The target was a Tr-type G domain-containing protein.

Target sequence: MDGGILVVSAPDGPMPQTKEHILLARQVGVPSLVCFLNKVDAIDDPELLELVEMELRDLLNFYKFPGDEIPIVRGSALSTLQGTNEDLGKKAILKLMEAVDQYITHYKKSAHF

Starting binder sequence: LRLRATFSPNDNGSVNAIILMEYDDDDDDPDERRRALYDFILLAFAIIEIADVINAIIYSLYN

The predicted pose of the binder on its target:
């Protein structure tokens, strides 16, 4: 495994299932993660979003991932599927894909000789 | 490019997931990789939203 995208619901924050997914990533040998914070359309308070991100980063650090360096992209799966609120939908997917390209794959292949 | 997802619903109305990626193909076209990842993310998002609806229906049937 070369990388992973961890999807977490912003209103719920990290859940026991989030811990299980991080452990799965460790078990399969995933070296790098990026995060997608979902259901941001349901949150009106930007301070709550910052708190959830900090909790997620702390959790990643606990499982020995570099939580302070992992990109977290805010978005909404619902907005993406409905084509509403472009900033949380299509643009967020494009940002997520860019984070994957930059963080997981783009800079590692030439260094492993 | 190999893509896999694991989905875990919770009772508070959200599904958590992890998408796992493996770049084992020497012949991967970068444009085809990006398209495949985009389509898989959309599929995973659709599964997340469908699972949320199904969970709500199941709880209504039992309550």
């Amino acid at each position: 495994m070369d990388g992973g995208i961890l999807v977490v619901s912003a209103p719920d924050g990290p859940m026991p299932q989030t811990k299980e997914h991080i452990l799965l990533a460790r078990q399969v040998g995933v070296p790098s993660l990026v995060c997608f914070l979902n259901k941001v359309d349901a949150i009106d308070d930007p301070e709550l979003l910052e708190l959830v991100e900090m909790e997620l980063r702390d959790l990643l650090n606990f499982y020995k991932f570099p939580g302070d360096e992992i990109p977290i992209v805010r978005g909404s799966a619902l907005s993406t599927l409905q084509g509403t609120n472009e900033d949380l939908g299509k643009k967020a997917i494009l940002k997520l894909m860019e984070a994957v390209d930059q963080y997981i794959t783009h800079y590692k292949k030439s260094a492993h000789f | 490019l190999r893509l896999r997802a694991t989905f875990s619903p919770n009772d508070n109305g959200s599904v958590n997931a992890i998408i796992l990626m493996e770049y084992d193909d020497d012949d991967d076209d970068p444009d085809e990789r990006r398209r495949a990842l985009y389509d898989f993310i959309l599929l995973a998002f659709a599964i997340i939203e469908i699972a949320d609806v199904i969970n709500a229906i199941i709880y209504s049937l039992y309550n």

All structures and binding outcomes here were predicted by computer, not measured.

## Mutant 1

Binding was evaluated for S8G+L20M+D52E, which was predicted to help. On the binder's second strand, M20 kept leucine's contact with target M1 and also reached L24 and V28, plausibly because methionine is longer and more flexible. On the helix, E52 preserved the salt bridge to target K39, while G8 gave up serine's hydrogen bond to target H21. No swap could be credited alone, and all were carried forward as the best design so far.

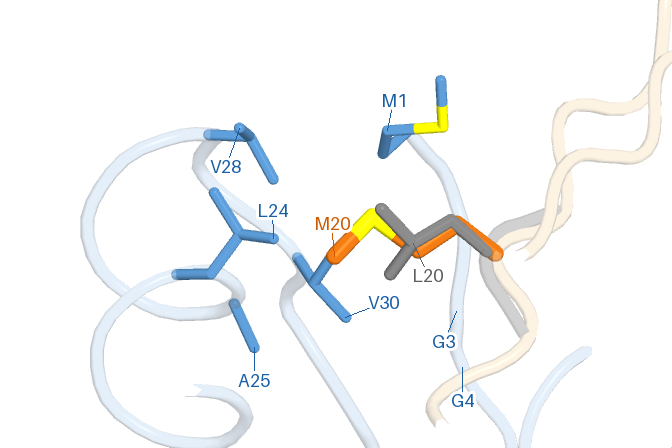
L20M near target M1, L24 and V28, with the old side chain gray, the new one orange and the target's residues blue. Here and below, any dashes link polar atoms that lie close in one sampled model; the text follows the consensus of the predictions, so the two can differ.

## Mutant 2

The P9S+D11P mutant, modelled with the target, seemed a stronger binder. In the loop between the binder's strands, D11 had made no steady contact, whereas P11 rested against target P16. Position 9 only grazed target Q17 either way, but binder N16 now packed against it. Relocating the rigid proline may have shaped the turn to fit. This became the best design so far.

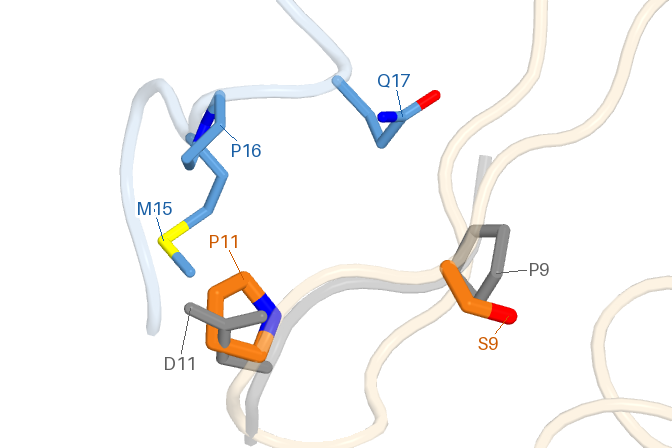
D11P and P9S beside target M15, P16 and Q17.

## Mutant 3

With A17G+E22R+D25M, predicted binding dropped. Glycine kept the second strand's backbone hydrogen bonding to target V7 but lost alanine's packing there, and its flexibility may also have loosened the strand. R22 still lay against target M1, and M25 found no steady partner. The swaps were discarded.

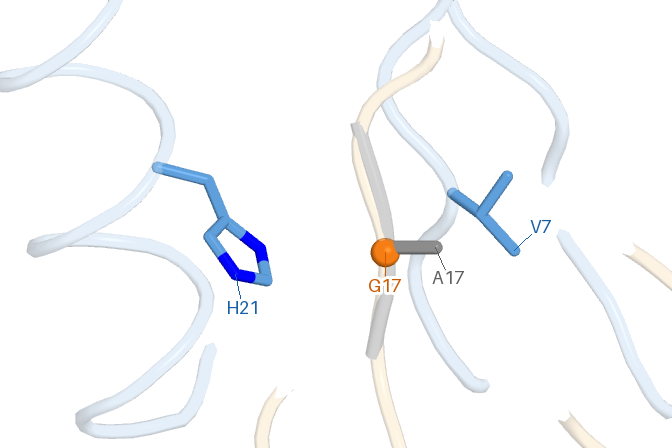
A17G with target V7 and H21.

## Mutant 4

D27F+I41V+F45V gave a large loss in predicted affinity. On the binder's helix, F45 had spanned target F36, A77, T80, L81 and I93; valine retained only A77. V41 barely reached target I5 and I93, where isoleucine had packed, and F27 made no steady contact. The smaller side chains probably left this hydrophobic surface underfilled.

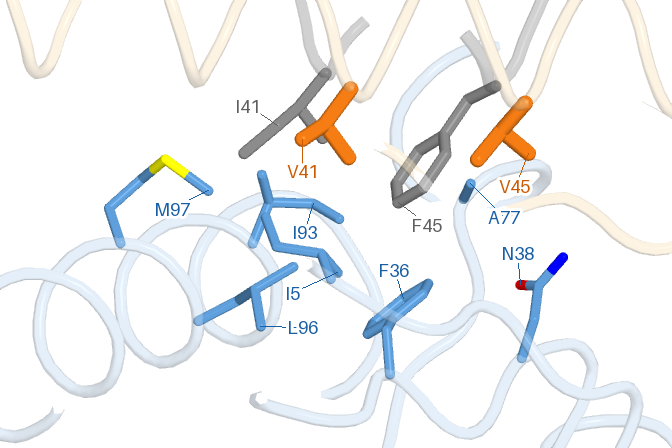
F45V and I41V near target I5, F36, A77 and I93.

## Mutant 5

N16E+E22K neither helped nor hurt modelled binding. E16 kept a hydrogen bond to target T18 and added others to the backbone of S9 and T18. Perhaps offsetting this, binder S14 lost its bond to target D12, and binder A17 its packing on target V7. K22 still touched target M1. The best design so far stood.

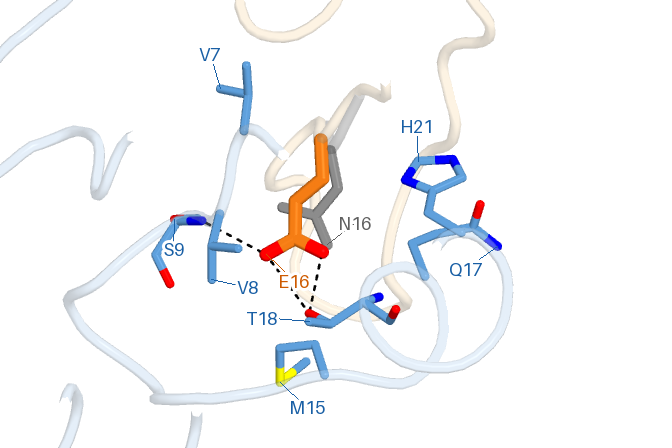
N16E among target V8, S9, Q17 and T18.

## Mutant 6

The R4Q+I19K+E52F mutant appeared to be a far weaker binder in the model. It could not be placed reliably, so its contacts were unknown. Previously, R4 had touched target M1, I19 had paired its backbone with target I5, and E52 had bridged to target K39. A charge in the pairing strand and an impossible salt bridge were both plausible causes.

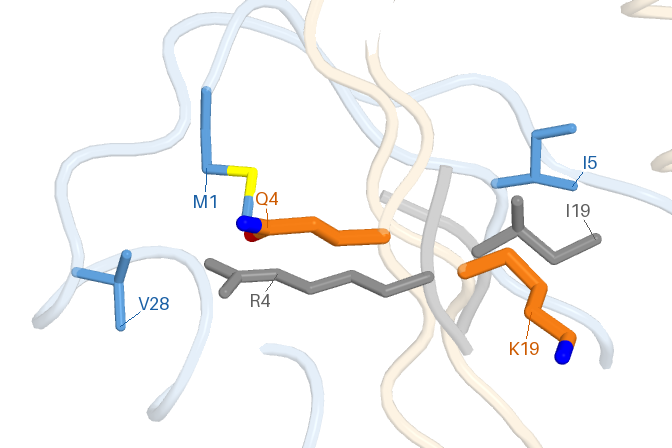
I19K and R4Q with target M1, I5 and V28.

## Mutant 7

When Y38W+F45M+E52K was tried, predicted binding fell sharply. W38 extended tyrosine's contacts with target I93 and M97 to K90 and L94. However, M45 held only target F36 and A77, and K52 replaced a salt bridge with a like charge near target K39. As with valine, position 45 covered less surface without its aromatic ring.

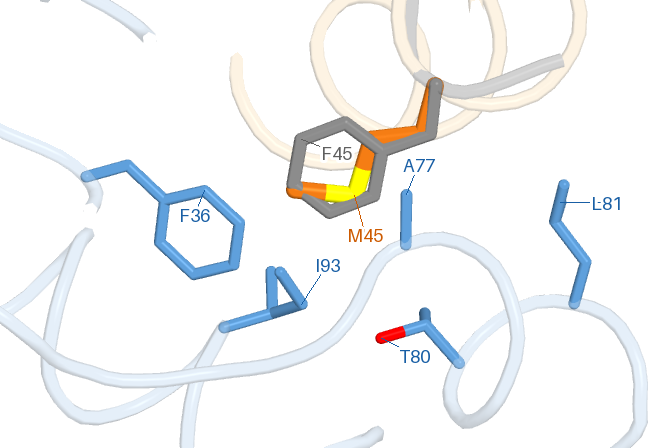
F45M facing target F36, A77, T80, L81 and I93.

## Mutant 8

N16L+I19R+I41V brought a steep loss in computed affinity, with no trustworthy arrangement of the complex. Leucine could not supply N16's side-chain hydrogen bond to target T18, and V41 had already fitted loosely in mutant 4. Both mutants with a positive charge at binder position 19 lacked a reliable pose, although neither isolated that swap.

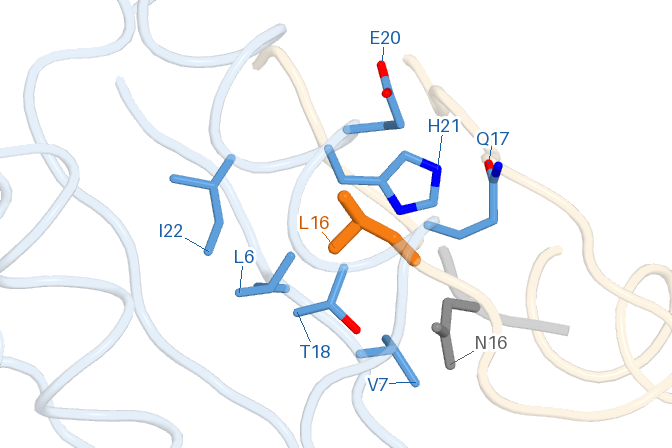
N16L, laid onto the earlier design's pose, near target Q17, T18 and H21.

## Mutant 9

S9Y+R34Y+E49V was predicted to hurt binding. Y9 merely brushed target Q17, Y34 kept arginine's contact with target M97, and V49 added target A77 to L78 and L81. Elsewhere, binder P11, N16 and F45 lost their packing against target P16, Q17 and I93, respectively. The added hydrophobicity apparently did not compensate.

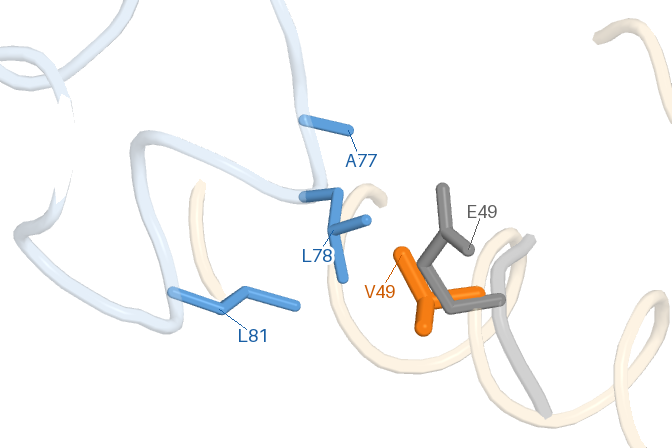
E49V beside target A77, L78 and L81.

## Mutant 10

Modelled in the complex, R4E+N16E+D25P looked like a weaker binder. E16 again bonded to target S9 and T18, but E4 largely lost arginine's contact with target M1, and P25 only skimmed target K108. Since N16E had been tolerated in mutant 5, its companions here were the likelier causes.

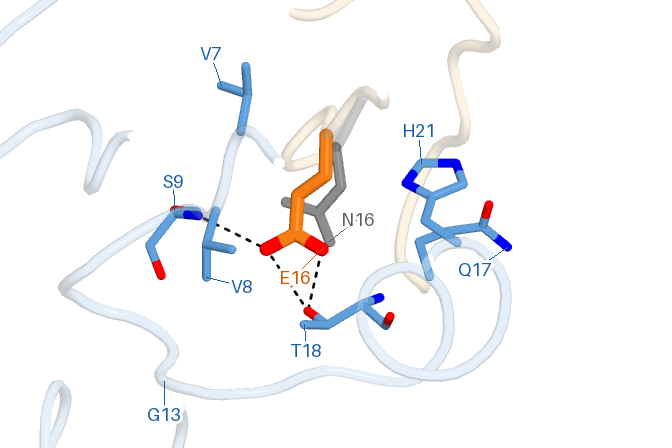
N16E near target V8, S9 and T18.

## Mutant 11

With E22L+I48M+E52L, binding declined in the model. L22 still touched target M1, and M48 packed against target V7, which isoleucine had barely reached. L52, however, could not form the salt bridge to target K39, and binder P11 and L42 lost packing too. These losses may have outweighed the new contact.

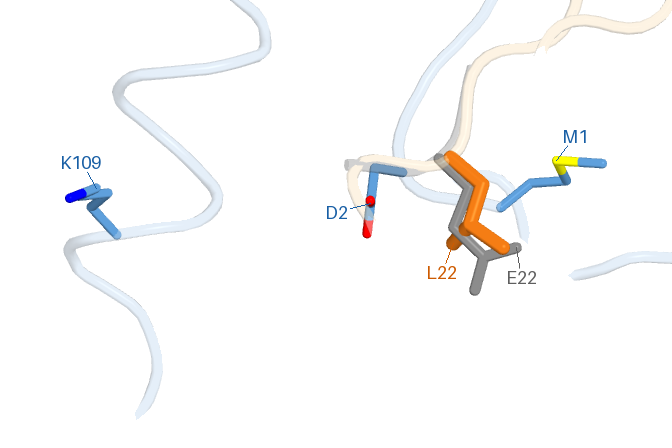
E22L with target M1, D2 and K109.

## Mutant 12

D24W+A46I lowered predicted affinity. Loop position 24 had no steady target contact before or after, and I46 on the helix touched target L81 just as alanine had. The extra bulk gained no partners, but the contacts did not explain the decline.

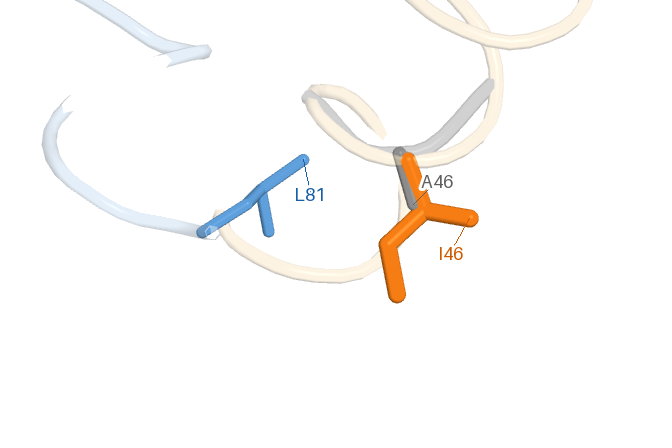
A46I against target L81.

## Mutant 13

Binding was computed for N10L+L37K+E52F, which hurt it greatly. L10 touched target D12 and M15 but lost asparagine's hydrogen bond to the backbone of target Q17. K37 stayed against target M97 and gained a salt bridge to D101, while F52 forfeited the one to target K39. Trading polar partners for nonpolar side chains probably cost more than the new bridge returned.

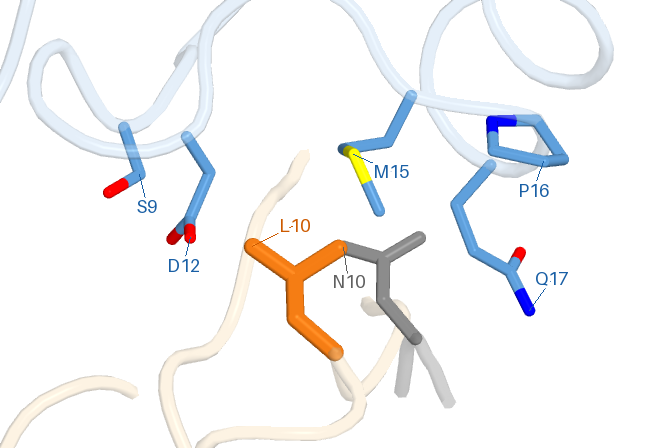
N10L near target D12, M15 and Q17.

## Mutant 14

The E22V+Y23E+E52Q mutant seemed no different as a binder in the model. V22 still touched target M1, and E23 lost tyrosine's packing on target D2 but kept the backbone hydrogen bond. Q52 hydrogen-bonded to target K39, suggesting that a neutral polar partner could stand in for an acid. The swaps were not kept.

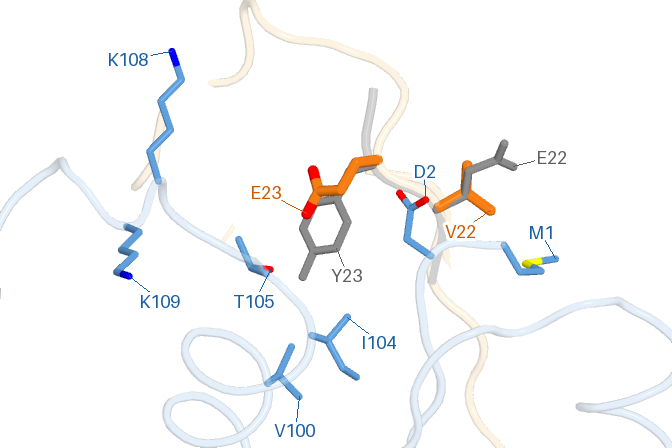
Y23E and E22V near target M1 and D2.

## Mutant 15

On trying T6H+F7T+G8N, predicted binding went down. Along the binder's first strand, H6 kept the contact with target L24, T7 lost phenylalanine's faint touch on target H21, and N8 gained hydrogen bonds to target Q17 and H21. The contacts offered no clear reason for the drop.

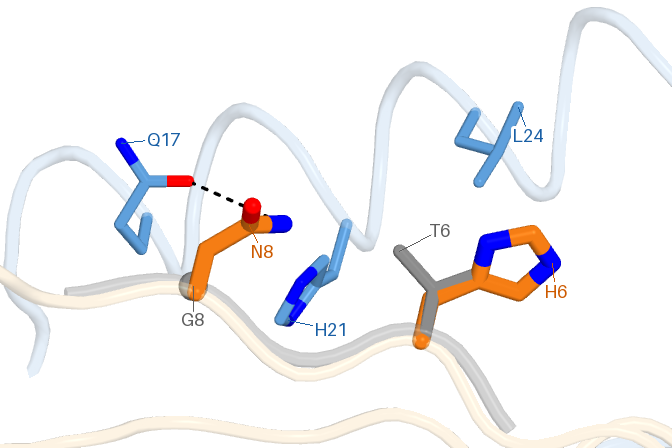
G8N and T6H with target Q17, H21 and L24.

## Mutant 16

N10Q+E22F led to a loss of modelled affinity. Q10 still packed against target M15 and Q17 but, like leucine, missed the hydrogen bond to Q17's backbone. F22 shifted from target M1 to D2 and V28, and binder M21 lost its backbone bond to D2. Both ends of the strand region may have been disturbed.

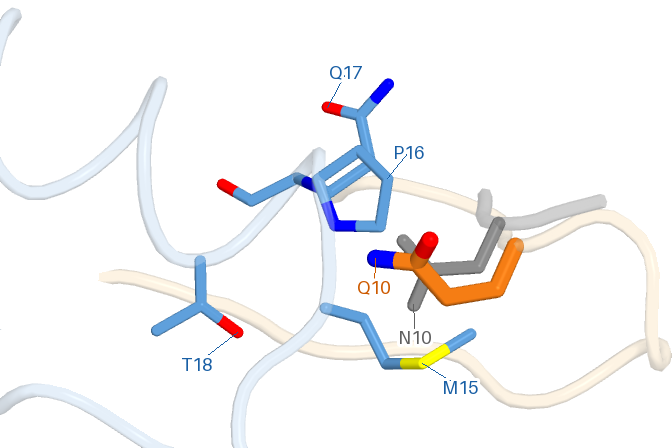
N10Q among target M15, P16, Q17 and T18.

## What the predictions favored

The best design overall was mutant 2, carrying S8G+P9S+D11P+L20M+D52E. It was predicted to bind far better than the start, with a confidently modelled interface.

Final binder sequence: LRLRATFGSNPNGSVNAIIMMEYDDDDDDPDERRRALYDFILLAFAIIEIAEVINAIIYSLYN

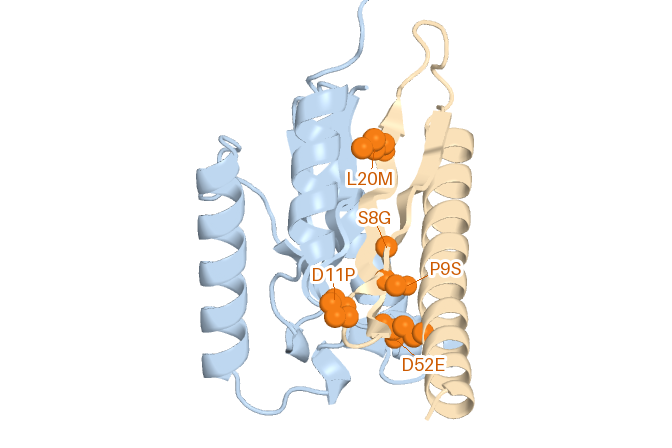
The final complex, with the target pale blue, the binder pale orange and side chains that differ from the start as orange spheres.

Since swaps came in groups, each preference was an inference. The predictions favored a binder strand pairing through A17, I19 and M21 with the target backbone from D2 to V7, with methionine at 20 reaching target M1 and L24. Around the binder's turn, they favored asparagine at 10 for target Q17, proline at 11 for target P16, and a hydrogen-bonding side chain at 16 for target T18.

On the binder's helix, they favored isoleucine at 41 and phenylalanine at 45, covering the largely hydrophobic surface of target I5, F36, L81 and I93. Position 52 did best with glutamate, or possibly glutamine, facing target K39.

The predictions argued against glycine at binder position 17, a positive charge at 19, smaller side chains at 41 or 45, and a hydrophobic or positive residue at 52.